# Mutating a minibinder against a *Gracilimonas* response regulator

The target was a response regulator transcription factor from *Gracilimonas* sp., or possibly a single domain of that protein.

Target sequence: MDLDKLKTLSGREIEVLKLVAAMKTSAEIAESLLLTPKTVENHRGCIAKKLDLKGNNSVLRYAVKYRTEIKNFTIRPK

Starting minibinder, 86 residues: MLKEILKELKALIEEYKNVIYKRMDNGDVVVLEGGLALIFEIKKDGVYVDILDLKDPENEERLFVKDKKAVEKLREIVERKVEEAA

Structure prediction before any mutation:
Amino acid sequence: MDLDKLKTLSGREIEVLKLVAAMKTSAEIAESLLLTPKTVENHRGCIAKKLDLKGNNSVLRYAVKYRTEIKNFTIRPK
Amino acid sequence: MLKEILKELKALIEEYKNVIYKRMDNGDVVVLEGGLALIFEIKKDGVYVDILDLKDPENEERLFVKDKKAVEKLREIVERKVEEAA
Repeated sequence: MDLDKLKTLSGREIEVLKLVAAMKTSAEIAESLLLTPKTVENHRGCIAKKLDLKGNNSVLRYAVKYRTEIKNFTIRPK
Repeated sequence: MLKEILKELKALIEEYKNVIYKRMDNGDVVVLEGGLALIFEIKKDGVYVDILDLKDPENEERLFVKDKKAVEKLREIVERKVEEAA
């Protein structure tokens, strides 16, 4: 897992990634964040690009693979 | 054929207690106790299975399951990983 790449994600992208790691579908994420499903899919596309992820289902595989680290990831220390 | 493979995969998963299962947009995720995750991507002629060791994420395996032989290979891998996690 590349922490430098994770730091390039926006706050909304981190929220989306955390929800994918919590095994939420795009429809569930959209409802939780008050977004359209299309907007959620756009965020997932951006996450894949920023993390340099390849292949089908890449964000899901990444999120499941590193679910503990993603769950504990803090966007910013305060 | 695919239907029979899916039945065999379900039987494999049902051997384990406290399984977390979720149908996702592009695959099914199964989490076993001890930190093993499986992702099933169903295709026309078989099932891709990602085998993710959550305690050692760099150690992942991928298998294409198209027959009962491949199901048994998957069973052996899962049994080994579960034992290693215990």

The site considered here combined helical residues of the target, including Glu28, Arg44, Leu60, Arg61 and the stretch from Val64 to Glu69, with loop residues such as Met23, Thr25 and Asn57. All structures and outcomes below were computed, and none was measured at the bench.

Each variant was made from the best design so far, the incumbent, and compared with it. The first incumbent was the starting design, which could not be placed on the target with confidence.

## Arg23 to Glu

The Arg23 to Glu mutant was predicted to bind about as well as the incumbent. The mutation reversed a charge on the binder's first strand, but neither design settled into a reliable pose, so no contacts could be compared. Arg23 stayed.

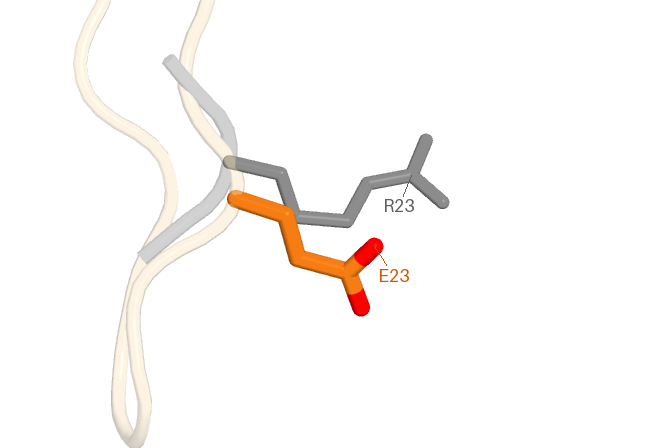
Arg23 to Glu, with the old side chain gray and the new one orange; target residues, blue in the close-ups, are too distant to appear here. Dashes in these pictures mark polar contacts in a single prediction; the text goes by what most predictions agree on, which may be fewer bonds.

## Lys22 to Leu and Val31 to Ile

Changing Lys22 to Leu and Val31 to Ile made the binder less sticky toward the target in the prediction. One mutation removed a positive charge from the first strand, and the other enlarged a hydrophobic side chain on the second. With the pose uncertain before and after, contacts offered no explanation. The pair was dropped.

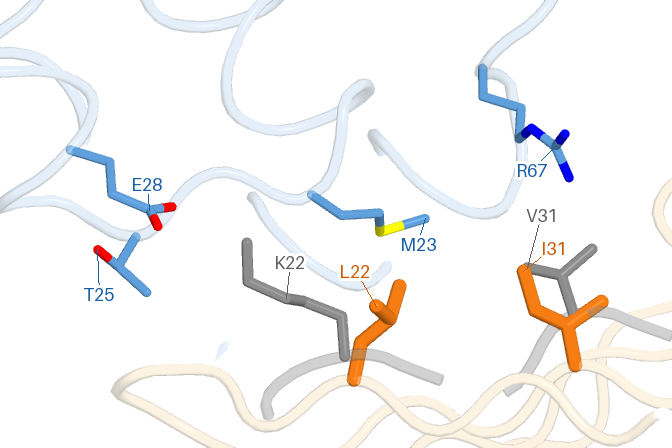
Lys22 to Leu and Val31 to Ile, with target Met23, Thr25, Glu28 and Arg67.

## Asp50 to Ser

Asp50 to Ser seemed to leave predicted affinity intact. In the variant, the small, neutral serine on the fourth strand rested against target Arg61, whereas the aspartate's partners were unknown in the poorly placed incumbent. The contact brought no clear advantage, and Asp50 remained.

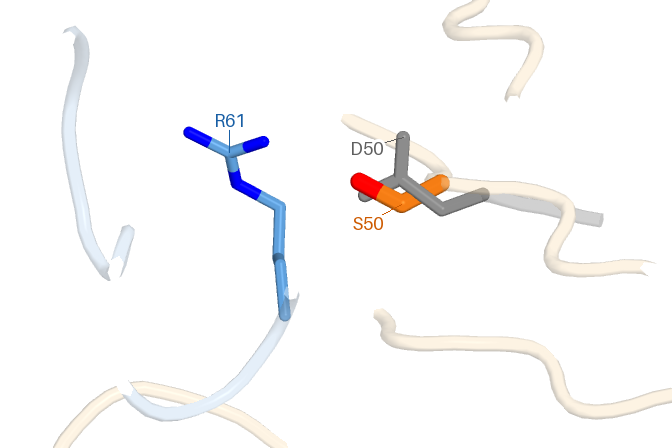
Asp50 to Ser, with target Arg61.

## Met24 to Gln and Leu54 to Phe

Met24 to Gln together with Leu54 to Phe was computed to be affinity-reducing. A first-strand side chain became polar, while a loop side chain became larger and aromatic. The complex was still ill-defined, and the loss could not be assigned to either mutation. Neither was kept.

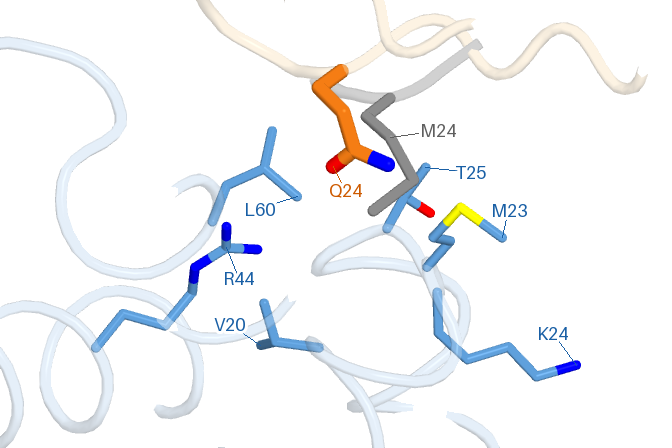
Met24 to Gln, with target residues including Met23, Thr25 and Leu60.

## Leu52 to Tyr

Computationally, the binder carrying Leu52 to Tyr bound more favorably than the incumbent. The leucine design had no dependable placement, but the variant did, with the fourth-strand tyrosine lying against target Val64 and Lys65. An aromatic ring offers a broad face to both a valine and the hydrocarbon stem of a lysine, which may have helped to seat the binder. This variant became the incumbent.

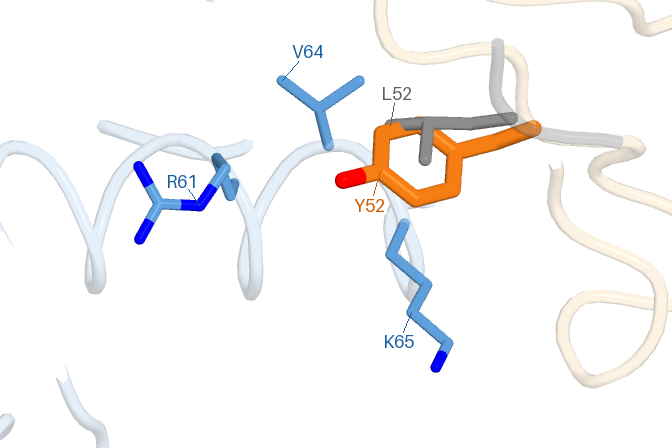
Leu52 to Tyr, with target Arg61, Val64 and Lys65.

## Gly27 to Val

The Gly27 to Val mutant was expected to bind more avidly than the incumbent. On the second strand, glycine had only grazed target Asn57; valine reached Leu60 and Arg61 as well, though still lightly. Elsewhere, binder Asn26 gained a hydrogen bond to Asn57, and binder Asp50 formed a salt bridge with Arg61. In exchange, binder Met24 lost its packing on target Thr25, and binder Asp25 its hydrogen bonds to target Ser26.

Valine suits a strand better than flexible glycine does, so the benefit may have come from a firmer backbone and adjusted seating more than from direct contact. Val27 joined Tyr52 in the incumbent.

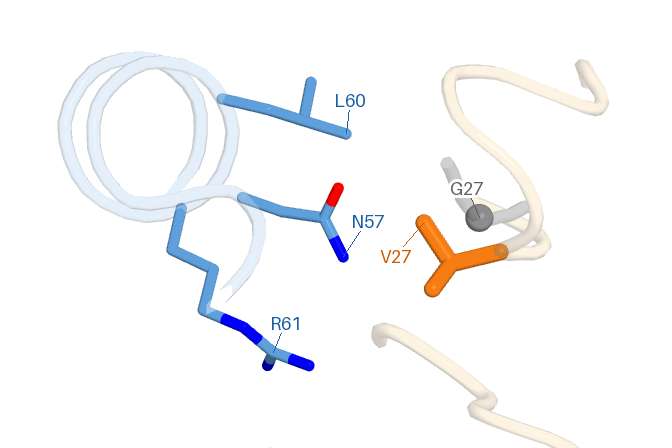
Gly27 to Val, with target Asn57, Leu60 and Arg61.

## Lys22 to Leu and Ile39 to Tyr

Lys22 to Leu combined with Ile39 to Tyr left the modelled binder far less sticky. In the incumbent, Lys22 packed on target Met23, hydrogen-bonded to its backbone and formed a salt bridge with Glu28. Ile39, on the third strand, packed against target Arg61 and Val64.

The variant no longer had a reliable pose. Leucine could supply neither of the lysine's polar interactions, and tyrosine may have been too bulky, but the two effects could not be separated. The incumbent stood.

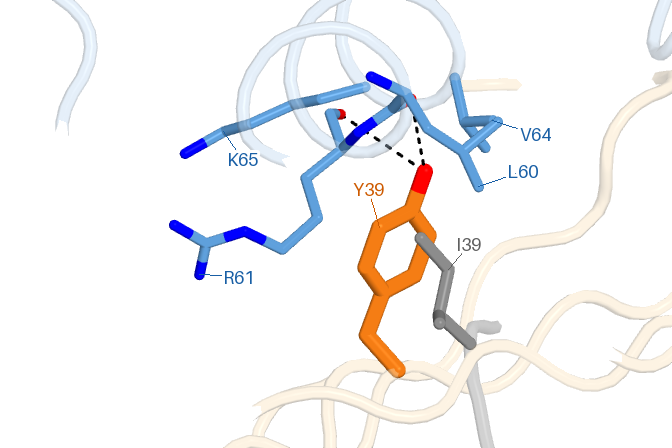
Ile39 to Tyr, with target Leu60, Arg61, Val64 and Lys65.

## Asp25 to Ala and Ile39 to Phe

Asp25 to Ala with Ile39 to Phe appeared to diminish predicted affinity sharply. Asp25, in a binder loop, had formed a salt bridge with target Arg44; alanine made no lasting contact. Phe39 kept the isoleucine's partners, Arg61 and Val64, and added Leu60.

Around these positions, binder Met24 regained target Thr25 and binder Tyr52 hydrogen-bonded to Arg61, but binder Val29 came off Leu60 and Tyr52 came off Val64. The missing salt bridge, displacement of neighbors by the ring, or both could have been responsible. The variant was rejected.

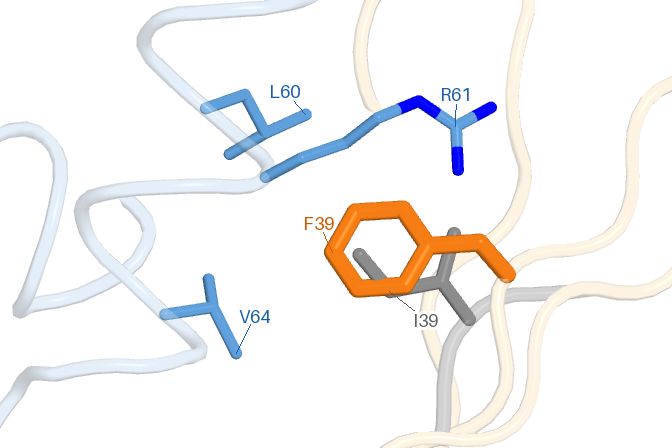
Ile39 to Phe, with target Leu60, Arg61 and Val64.

## Lys22 to Met and Glu58 to Leu

The pairing of Lys22 to Met and Glu58 to Leu was predicted to be strongly affinity-reducing. Glu58, in a binder loop, had hydrogen-bonded to target Tyr66 and the backbone of target Met1. Leucine's side chain cannot do this, and methionine, although long like lysine, has no charge to offer target Glu28. Polar anchors were thus removed at separate places, which plausibly explained why the pose became uncertain. Both original residues stayed.

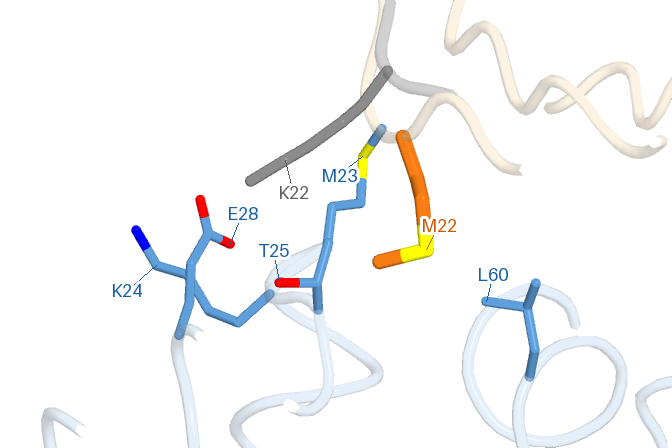
Lys22 to Met, with the variant laid onto the earlier design's pose near target Met23, Thr25 and Glu28.

## Lys22 to Ile and Asp25 to Glu

In the computation, the binder carrying Lys22 to Ile and Asp25 to Glu bound much less favorably than the incumbent. Ile22 still packed on target Met23 but lost the backbone hydrogen bond and the bridge to Glu28. Glu25 preserved the bridge to target Arg44, hydrogen-bonded to Asn57 and packed on Leu60, while binder Glu41 gained a hydrogen bond to target Asn56.

These additions did not rescue the variant, which was discarded. Every replacement of Lys22 had fared poorly, suggesting that its charged tip mattered, although it was never mutated alone.

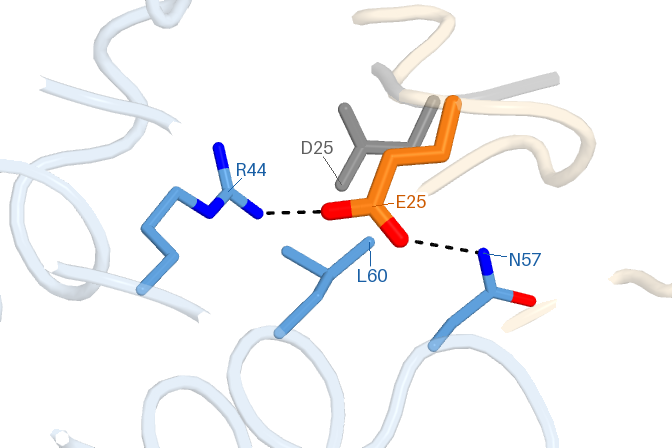
Asp25 to Glu, with target Arg44, Asn57 and Leu60.

## Gly35 to Ala and Glu76 to Arg

The mutant with Gly35 to Ala and Glu76 to Arg was predicted to bind more avidly than the incumbent. Neither position, on the third strand and second helix respectively, touched the target consistently before or after. Binder Met24 picked up packing on target Thr25, and binder Asn26 lost its hydrogen bond to Asn57.

These shifts did not clearly explain the gain. An indirect effect on the binder's fold was possible, but neither mutation could be credited individually. Both were carried forward with Val27 and Tyr52.

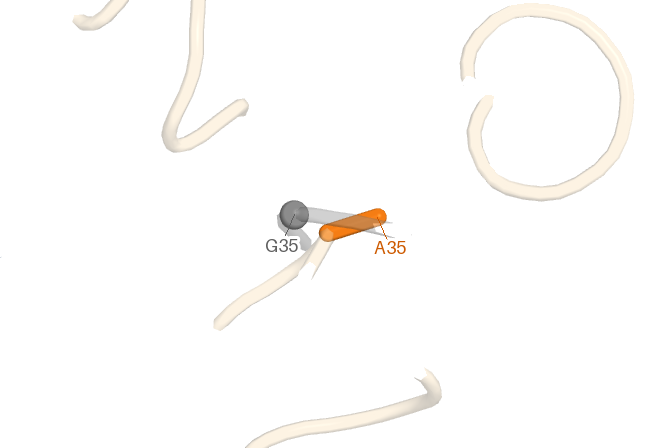
Gly35 to Ala, with no target residue near enough to be drawn.

## Leu54 to Val

Leu54 to Val rendered the binder far less sticky in the model. From its loop, leucine had brushed target Val64, Lys65, Arg67, Thr68 and Glu69. The shorter valine reached only Thr68 and Glu69. Light contacts spread across a surface may therefore have mattered more than any one of them suggested. Leu54 was retained.

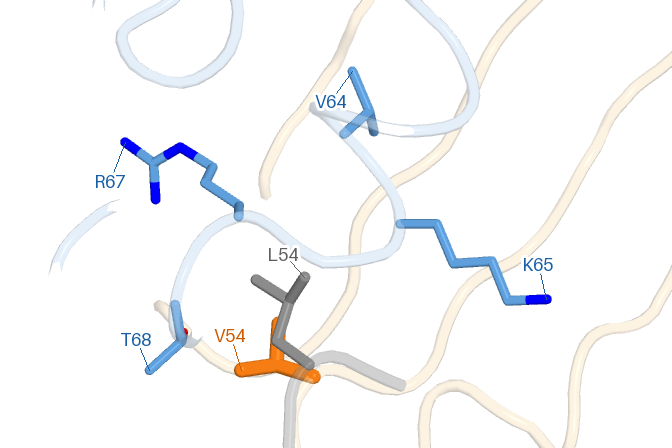
Leu54 to Val, with target Val64, Lys65, Arg67 and Thr68.

## Ile39 to Asn

Ile39 to Asn seemed to lower the computed affinity. Where isoleucine had packed on target Arg61 and Val64, asparagine only skimmed them. Binder Asn26 recovered its bond to Asn57 and binder Val27 packed on Leu60, but binder Asp25 and Val29 lost Leu60, and binder Met24 lost Thr25.

As a single mutation, this gave direct evidence about position 39: a polar amide was apparently a poor substitute for a hydrocarbon against Val64 and the stem of Arg61. Ile39 stayed.

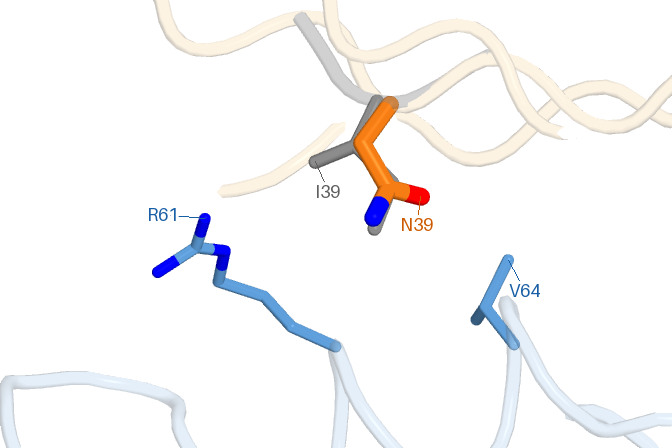
Ile39 to Asn, with target Arg61 and Val64.

## Ile20 to Val

Ile20 to Val was affinity-neutral by prediction. Both side chains packed on target Met23 from the first strand, so the extra carbon of isoleucine seemed dispensable. With nothing gained, the incumbent was unchanged.

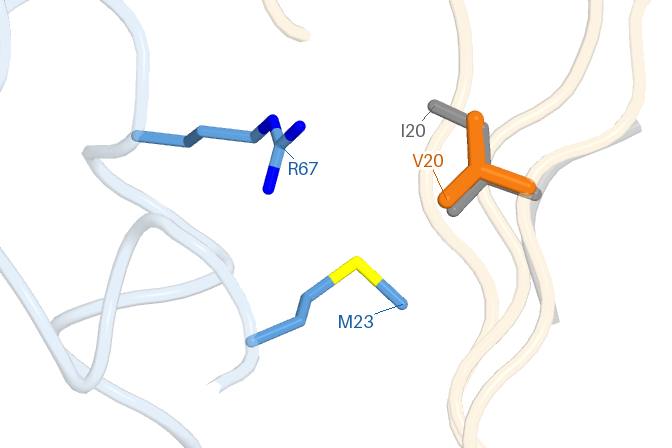
Ile20 to Val, with target Met23 and Arg67.

## Leu54 to Asp

As modelled, the binder carrying Leu54 to Asp bound less favorably than the incumbent. Aspartate traded the leucine's broad, light contact for a salt bridge with target Arg67, and binder Glu58 gained packing on target Tyr66. The charge pair may have softened the loss, which was smaller than with valine, but it did not make up for the leucine. The mutation was not adopted.

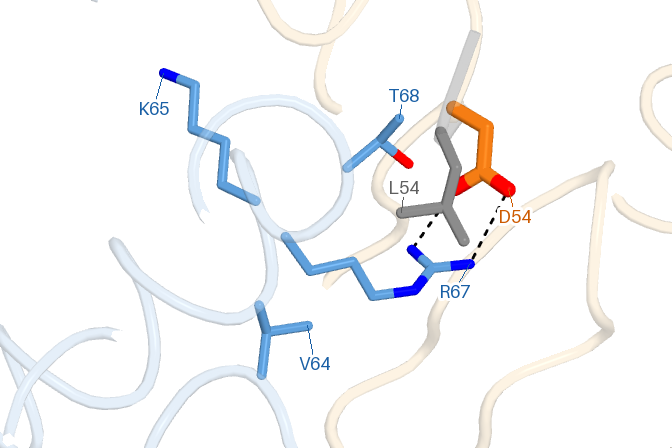
Leu54 to Asp, with target Val64, Lys65, Arg67 and Thr68.

## Val31 to Ile

The Val31 to Ile mutant was expected to bind much as the incumbent did. Isoleucine kept the valine's packing on target Arg67 and extended to Met23, while binder Tyr52 lost contact with Val64. The changes may have offset one another, and Val31 remained. This tolerance also pointed toward Lys22 to Leu as the costly half of their earlier pairing, though that comparison used a different incumbent.

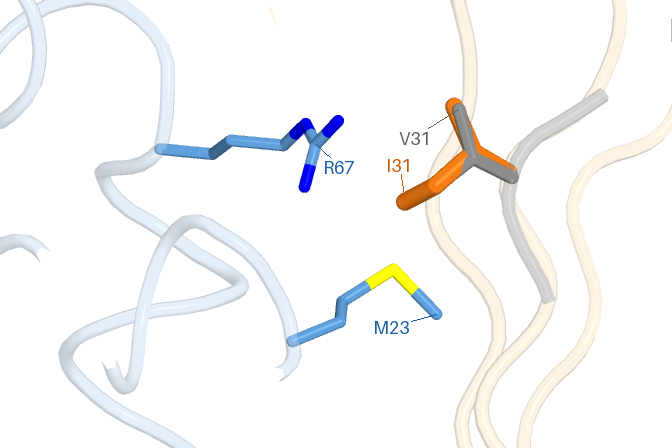
Val31 to Ile, with target Met23 and Arg67.

## Leu54 to Gly

Leu54 to Gly made the binder much less sticky, according to the prediction. Without a side chain, the position retained only a faint contact with target Thr68, and the loop may also have loosened. Together with the valine and aspartate variants, this suggested a need for leucine's reach and nonpolar surface. Leu54 was again kept.

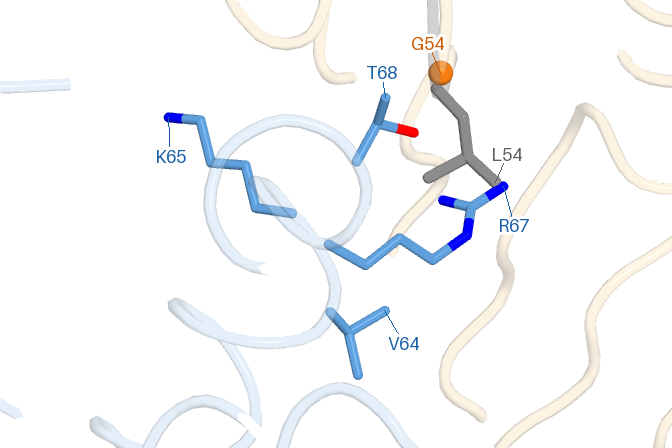
Leu54 to Gly, with target Val64, Lys65, Arg67 and Thr68.

## Val29 to Ile

Val29 to Ile appeared to leave predicted affinity unchanged. Either residue packed from the second strand against target Met23, Leu60 and Val64. This hydrophobic patch accommodated the extra carbon without any evident benefit, so Val29 stayed.

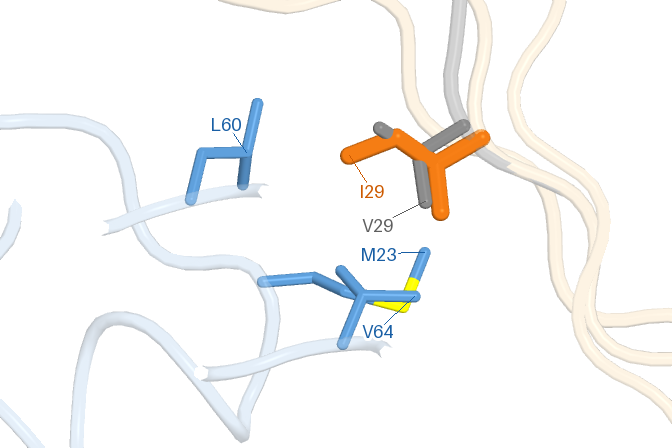
Val29 to Ile, with target Met23, Leu60 and Val64.

## The resulting design

The best design combined Leu52 to Tyr, Gly27 to Val, Gly35 to Ala and Glu76 to Arg. It was predicted to bind far better than the starting design, and its interface was modelled with confidence.

Final sequence: MLKEILKELKALIEEYKNVIYKRMDNVDVVVLEGALALIFEIKKDGVYVDIYDLKDPENEERLFVKDKKAVEKLRRIVERKVEEAA

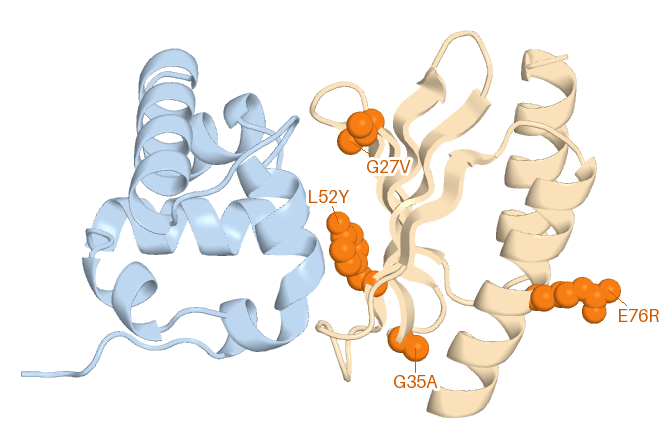
The final complex, with the target pale blue, the binder pale orange and the side chains that differ from the start as orange spheres.

## What the target wants from a binder

The predictions favored nonpolar side chains on the binder's strands, covering target Met23, Leu60, Val64 and the stems of nearby basic residues. Binder positions 20, 29 and 31 accepted either valine or isoleucine, and Met24 added packing on Met23, Thr25 and Leu60. Position 39 did best with isoleucine, 52 with tyrosine against Val64 and Lys65, and loop position 54 with leucine. Valine was preferred to glycine at 27, and Ala35 and Arg76 helped as a pair without steady target contact.

Complementary polar groups accompanied this packing. Binder Lys22 paired with target Glu28, binder Asp25 with Arg44, binder Glu41 and Asp50 with Arg61, and binder Glu60 with Lys65, while binder Glu58 hydrogen-bonded to Tyr66. Not all were shown to be necessary: Glu41 and Glu60 were never mutated, and serine at 50 was tolerated in the starting design. Binder Arg62 lay near the like charge of target Arg61, an untested possible weakness.

The predictions argued most directly against shortening Leu54 or putting a polar residue such as asparagine at 39. On the less certain evidence of paired mutations, they also discouraged aromatic rings at 39 and removing the charges at 22, 25 and 58. New contacts seldom compensated for disturbing the existing fit.